# Mutating a minibinder against a Variovorax TrfB domain protein

The target is a TrfB transcriptional repressor protein domain-containing protein from Variovorax.

Target sequence: MTRSEFNALSKRARLRATLSRDAAYMVLVGGVRPGIAAREVGTTPQALTNTLRKLRDAMKESTAHSRTHAAADHHVGS

Starting binder: SEEEALREMRILFFLGRIFIKRAGKEELKSKALKNFYNAARKLSSLLEKGASDKTIKKEMKKLAKAFEAFSPKDRKEFSRYLQ

A model of the two together, with the target as the first chain:
Amino acid sequence: MTRSEFNALSKRARLRATLSRDAAYMVLVGGVRPGIAAREVGTTPQALTNTLRKLRDAMKESTAHSRTHAAADHHVGS
Amino acid sequence: SEEEALREMRILFFLGRIFIKRAGKEELKSKALKNFYNAARKLSSLLEKGASDKTIKKEMKKLAKAFEAFSPKDRKEFSRYLQ
């Protein structure tokens, strides 16, 4: 995941400026293992997991939105 | 944005701390990787000693400059230490 993609996704998920957001950035952009990232920034593994789940859910919403828009564009009575 | 820039600098520091715990200076093959390693170690020491903001900012700039100088090969080698 790129820095720009993370920033956009973080805004979509309405993530607050927390240590868990920093750890999620390290995981998704930096490739750091989740346990290591959580320990390094000083958050819990559970808080990081919750943050990663919020980001995953926001990613699914973005994908569903794109699919809905594409379906509307290709509205064919088949 | 200013918040995104500050976050990226903070994260670069965190990555540096992981890197210096796992890499040995002598095993690093590139000047950029060595510069990053040296800056990260010095920054950690300065923070522990309570160095001035001016001194810390200077060292953070060196860390960022070294990171920006990473080649694709350097980025790949660096990433291996972060796993």

Every structure and binding outcome here is a computed prediction, and none was measured.

## Round 1: R10Y

Binder R10 lies in helix 1 of the starting design, which has no reliable placement on the target. With R10Y, would the predicted complex be more or less stable?

Result: Less stable. The pose remains uncertain, so contacts cannot explain why.

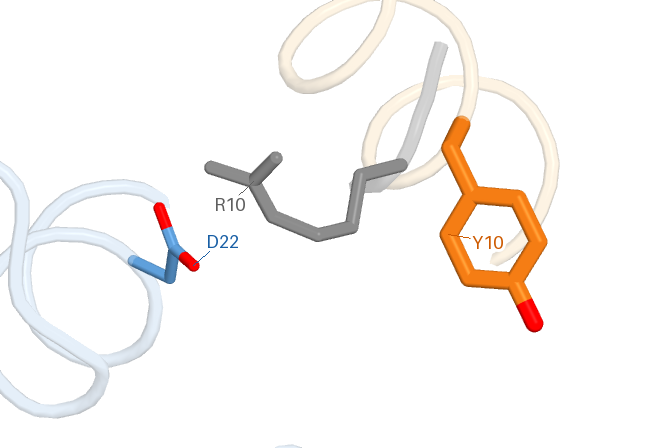
R10Y near target D22, with the old side chain gray, the new one orange and target residues blue. Each close-up shows one of several predicted models, with close polar atoms joined by dashes; the text follows the consensus of the predictions, so the two can differ.

## Round 2: L82Y

Binder L82, in helix 4, likewise has no dependable contacts. What consequence does L82Y have for predicted binding?

Result: It becomes weaker, again with no settled pose to interpret.

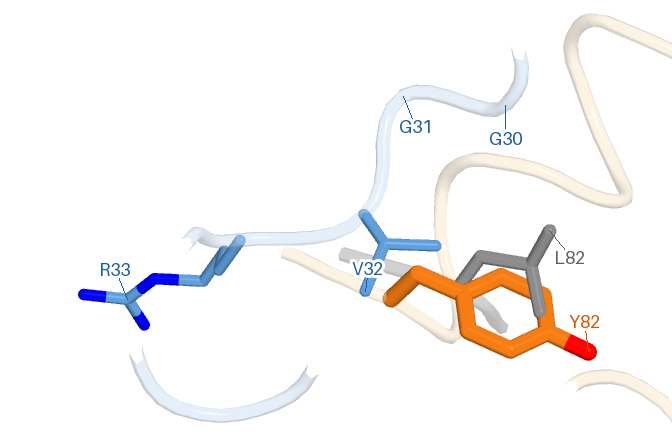
L82Y with target G30, G31, V32 and R33.

## Round 3: S79K

Binder S79 also sits in helix 4, its partners unknown. What happens to modelled binding with S79K?

Result: It improves, and this becomes the working design. The binder now takes a definite pose, with K79 grazing target M1 and L28 through G31. The lysine may suit exposed backbone carbonyls where that target helix ends.

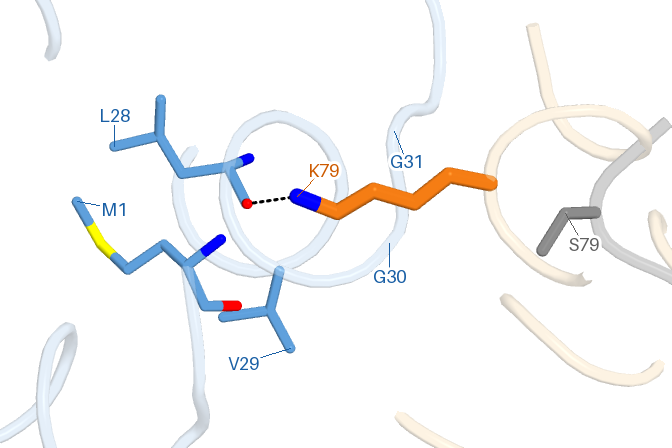
S79K with target M1 and L28 through G31.

## Round 4: R17W/K79E

Binder R17, in helix 1, forms a salt bridge with target E40, while K79 brushes target M1 and L28 through G31. Is R17W/K79E predicted to bind better or worse than the working design?

Result: Far worse, and the pose becomes uncertain. Removing the salt bridge and reversing the charge at 79 could both contribute.

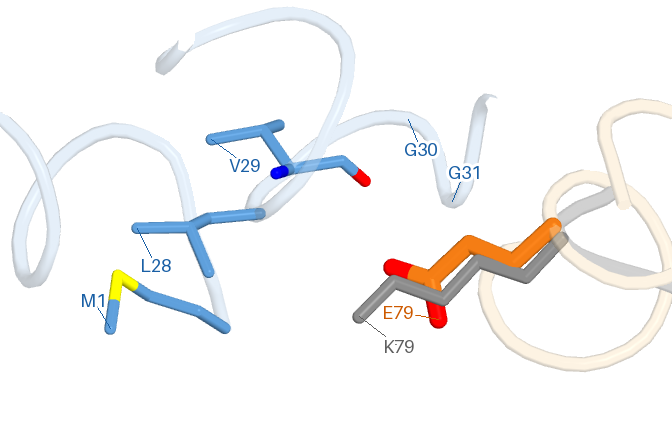
K79E overlaid on the earlier pose, with target M1 and L28 through G31.

## Round 5: Q83H

The binder's last residue, Q83, lightly contacts target G31 and R33. Would Q83H make the modelled complex more or less stable?

Result: Less stable, with no reliable placement. Such faint contacts do little to explain the loss.

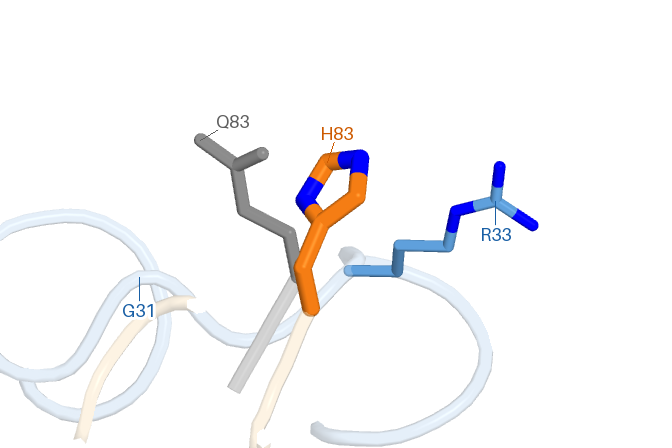
Q83H with target G31 and R33.

## Round 6: K79E

Binder K79 skims target M1 and L28 through G31. What does K79E alone do to predicted binding?

Result: Binding weakens and the pose is lost, perhaps because those backbone carbonyls disfavor a negative charge. The drop is smaller than in round 4, suggesting that R17W did additional harm.

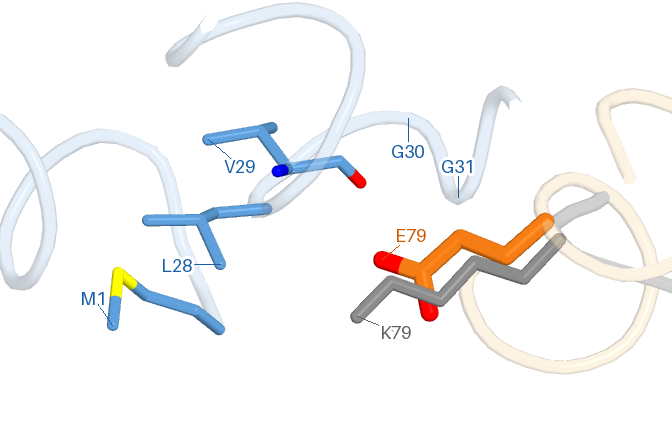
K79E overlaid on the earlier pose, beside target M1 and L28 through G31.

## Round 7: A64L

Binder A64, in helix 3, makes no consistent target contact. What happens to computed binding if we go with A64L?

Result: It improves greatly, and the mutation is kept. L64 rests against target R3, probably reaching the nonpolar stem of that arginine across a gap alanine cannot span.

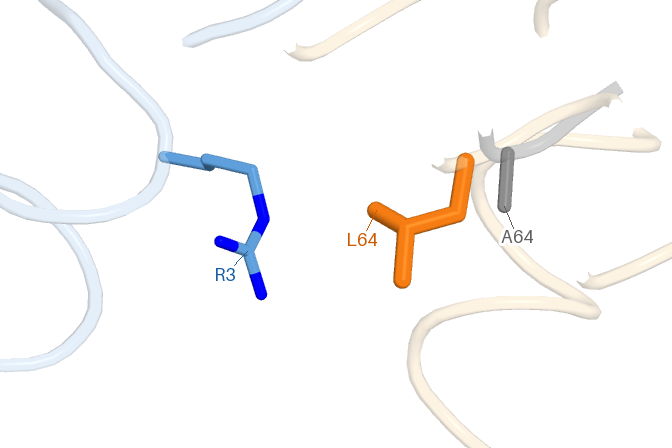
A64L with target R3.

## Round 8: L12V/R75H

Binder L12 (helix 1) lies against target Y25, and binder R75 (helix 4) against target T2. Should we expect L12V/R75H to bind better or worse than the working design?

Result: Worse. H75 still meets T2, but V12 only grazes Y25. Binder R7 and F14 lose contacts, while I11, F67 and F78 gain some. Poorer cover of Y25 is a plausible cause, though neither mutation is tested alone.

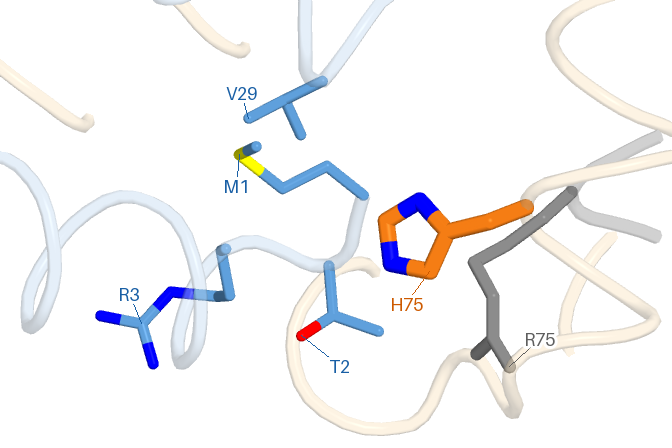
R75H with target M1, T2, R3 and V29.

## Round 9: R22K

Binder R22, in helix 1, just reaches target I36. With R22K, would the predicted complex be more or less stable?

Result: Much less stable. K22 has no lasting target contact, and binder R7 loses its packing and backbone hydrogen bond with target A17. These changes do not readily explain so large a loss.

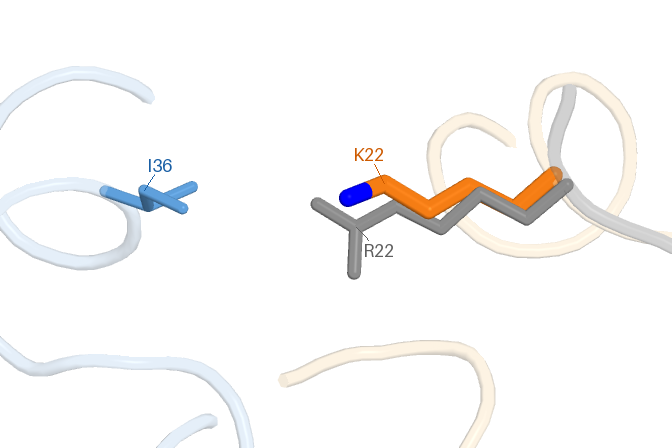
R22K with target I36.

## Round 10: R7L

Binder R7, in helix 1, lies against target A17 and D22, hydrogen bonding to the A17 backbone and forming a salt bridge with D22. It also sits near the like charge of target R21. What consequence does R7L have for modelled binding?

Result: It becomes much weaker. L7 meets target Y25, and some packing appears elsewhere, but binder E4 loses its salt bridge to target R21 and binder E8 loses its hold on Y25. The arginine probably anchors this polar network.

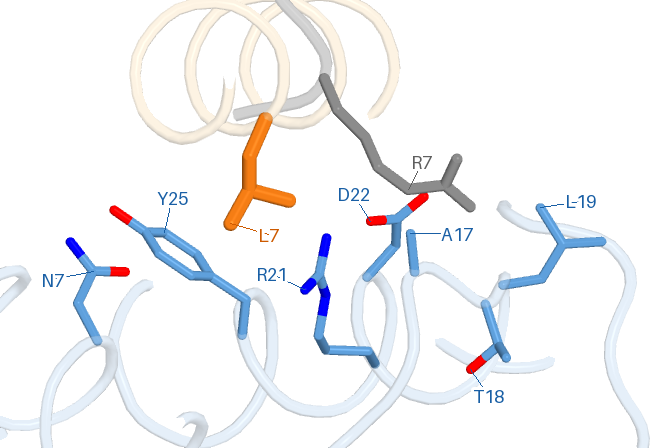
R7L with target A17, R21, D22 and Y25.

## Round 11: R7A

The working design retains R7, paired with target D22 and A17. What happens to predicted binding with R7A?

Result: It gets much weaker. A7 has no regular partner, and binder E4 and E8 lose the same contacts as before, although binder E3 and R10 find new ones. With leucine and alanine both failing, arginine's polar bonds seem to outweigh any repulsion from target R21.

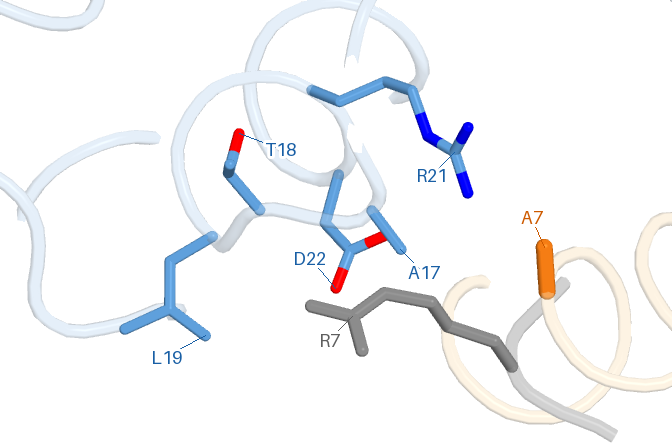
R7A with target A17, T18, L19, R21 and D22.

## Round 12: F14R

Binder F14, in helix 1, sits against target M26, E40 and V41. Is F14R predicted to bind better or worse than the working design?

Result: Better, so it is carried forward. R14 keeps those contacts and adds a salt bridge to E40 and a hydrogen bond to its backbone. These likely outweigh the loss of binder R7's hydrogen bond to target A17 and of packing by binder L12 and I18.

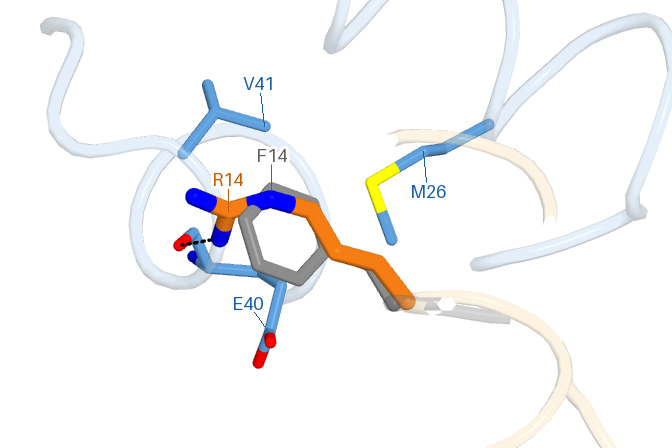
F14R with target M26, E40 and V41.

## Round 13: S45A/F70Y

Neither binder S45 (helix 2) nor F70 (a loop) consistently touches the target. Would S45A/F70Y make the computed complex more or less stable?

Result: More stable, and both mutations are kept. Neither new residue engages the target, though binder L12 regains target Y25. An effect on the binder's own fold is possible, but neither mutation can be credited separately.

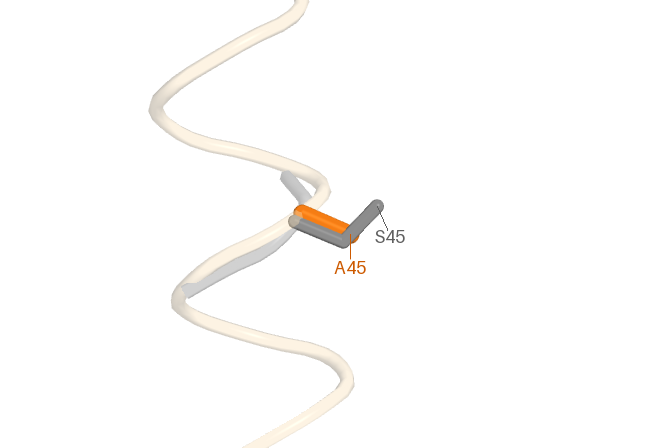
S45A, with no target residue near enough to draw.

## Round 14: I18Y

Binder I18, in helix 1, makes glancing contact with target M26 and V32. What does I18Y do to predicted binding?

Result: Binding becomes much weaker. Y18 reaches target I36, while binder R14 loses target V41. The bulky ring may push this part of the helix out of position.

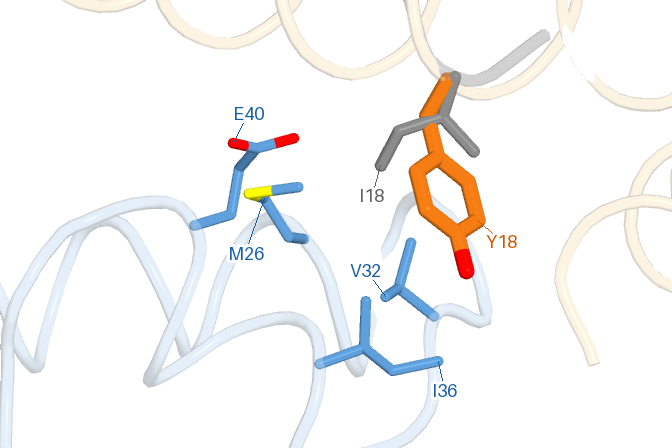
I18Y with target M26, V32, I36 and E40.

## Round 15: E8Q

Binder E8, in helix 1, forms a salt bridge with target R3, hydrogen bonds to target N7 and Y25, and leans on Y25. What happens to modelled binding with E8Q?

Result: It gets much weaker. Q8 hydrogen bonds to R3 and N7 and still touches Y25, but the salt bridge and the Y25 hydrogen bond are gone. Binder R14 also loses packing. The negative charge appears important.

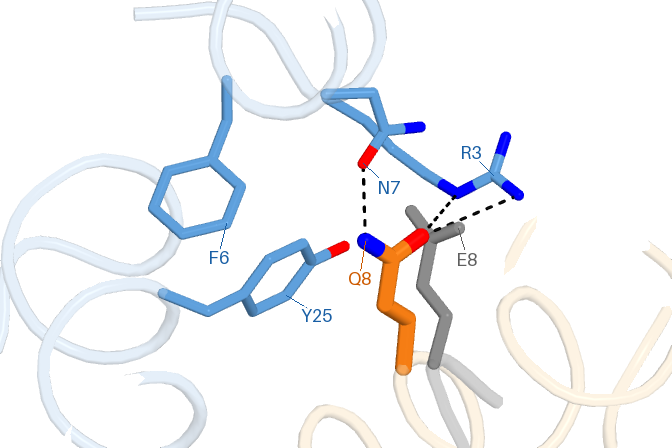
E8Q with target R3, F6, N7 and Y25.

## Round 16: E8L

Binder E8 links target R3, N7 and Y25. Should we expect E8L to bind better or worse than the working design?

Result: Far worse. L8 lies against R3 and Y25 without polar bonds, while binder L64 and L12 lose their respective contacts with those residues. Nonpolar packing seems a poor substitute for the carboxylate.

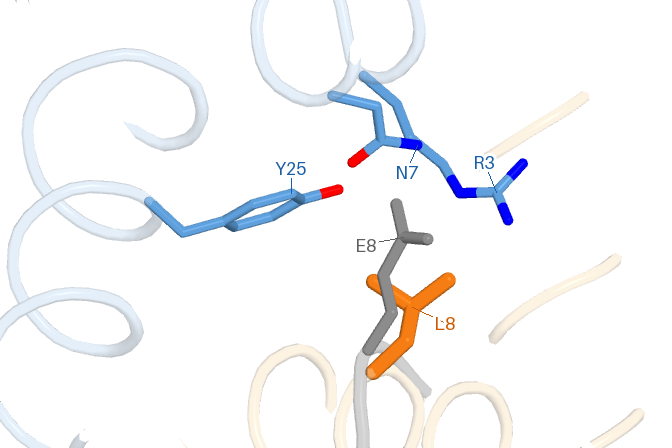
E8L with target R3, N7 and Y25.

## Round 17: E68D

Binder E68, in helix 3, lies along target R3 and forms a salt bridge with it. With E68D, would the predicted complex be more or less stable?

Result: About equally stable, so E68 stays. The shorter D68 keeps the salt bridge but loses packing, as do binder L12 and R14. Charge seems to matter more than length here.

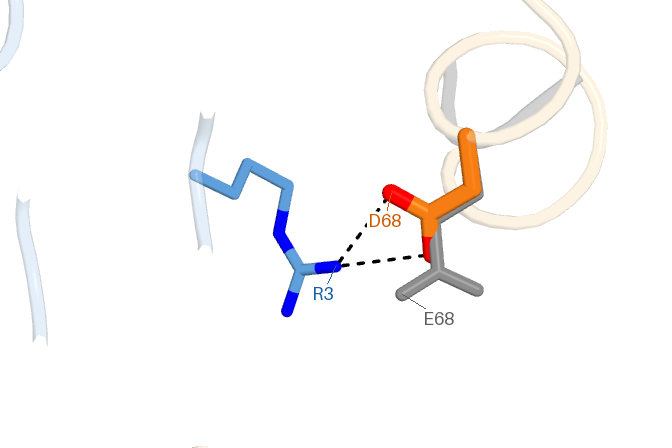
E68D with target R3.

## Round 18: L12I

Binder L12 rests on target Y25. What consequence does L12I have for computed binding?

Result: Essentially none, and L12 stays. I12 also meets Y25, presumably because it offers similar nonpolar bulk.

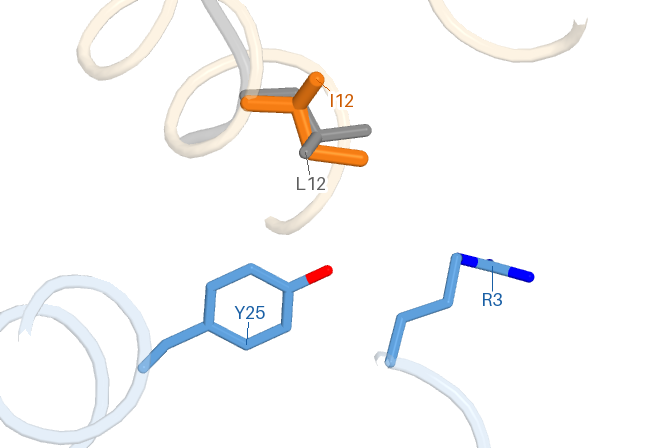
L12I with target R3 and Y25.

## Round 19: E8M

Binder E8 still makes its polar bonds to target R3, N7 and Y25. What happens to predicted binding with E8M?

Result: It gets much weaker. M8 retains only packing against Y25, and binder L12 and R14 lose target Y25 and M26, respectively. As with glutamine and leucine, the missing carboxylate is the likely cause.

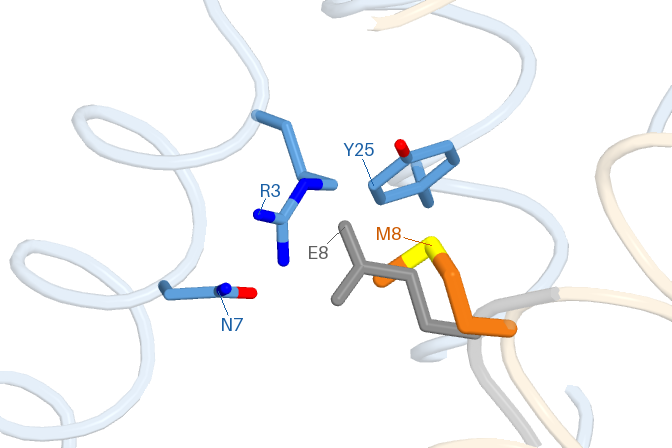
E8M with target R3, N7 and Y25.

## The design with F14R/S45A/A64L/F70Y/S79K

The best design comes from round 13 and is predicted to bind far better than the start, with a confidently modelled interface.

Final binder: SEEEALREMRILFRLGRIFIKRAGKEELKSKALKNFYNAARKLSALLEKGASDKTIKKEMKKLLKAFEAYSPKDRKEFKRYLQ

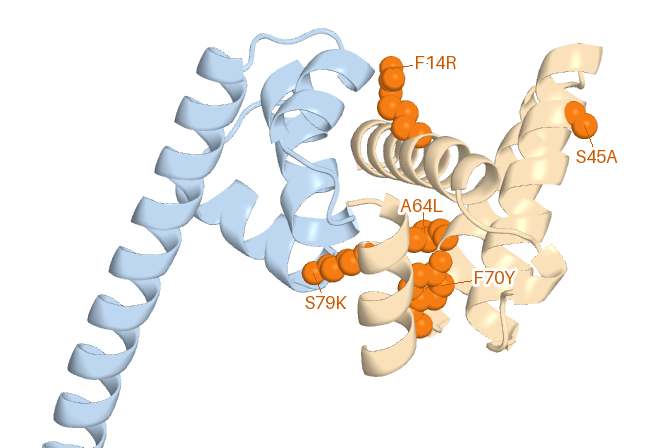
The final complex, with the target pale blue, the binder pale orange and side chains that differ from the start as orange spheres.

## What this target wants

The predictions favor a binder whose helix 1 matches the target's charges: E4 with target R21, R7 with D22, E8 with R3, and R14 with E40. The evidence is strongest for arginine at 7 and glutamate at 8. Alongside them, the binder's nonpolar I11, L12 and L15 cover the surface around target Y25 and M26, with isoleucine about as good as leucine at 12.

In helix 3, they favor leucine at 64 and an acid at 68, both against target R3, while binder F67 meets target V29. In helix 4, lysine at 79 and leucine at 82 suit the stretch from target G30 to V32, and binder R75 contacts target T2.

The predictions disfavor uncharged residues at binder positions 7 and 8, glutamate at 79, and tyrosine at 10, 18 or 82. They also favor keeping binder R22 and Q83, so a light contact does not mean a position is free to change.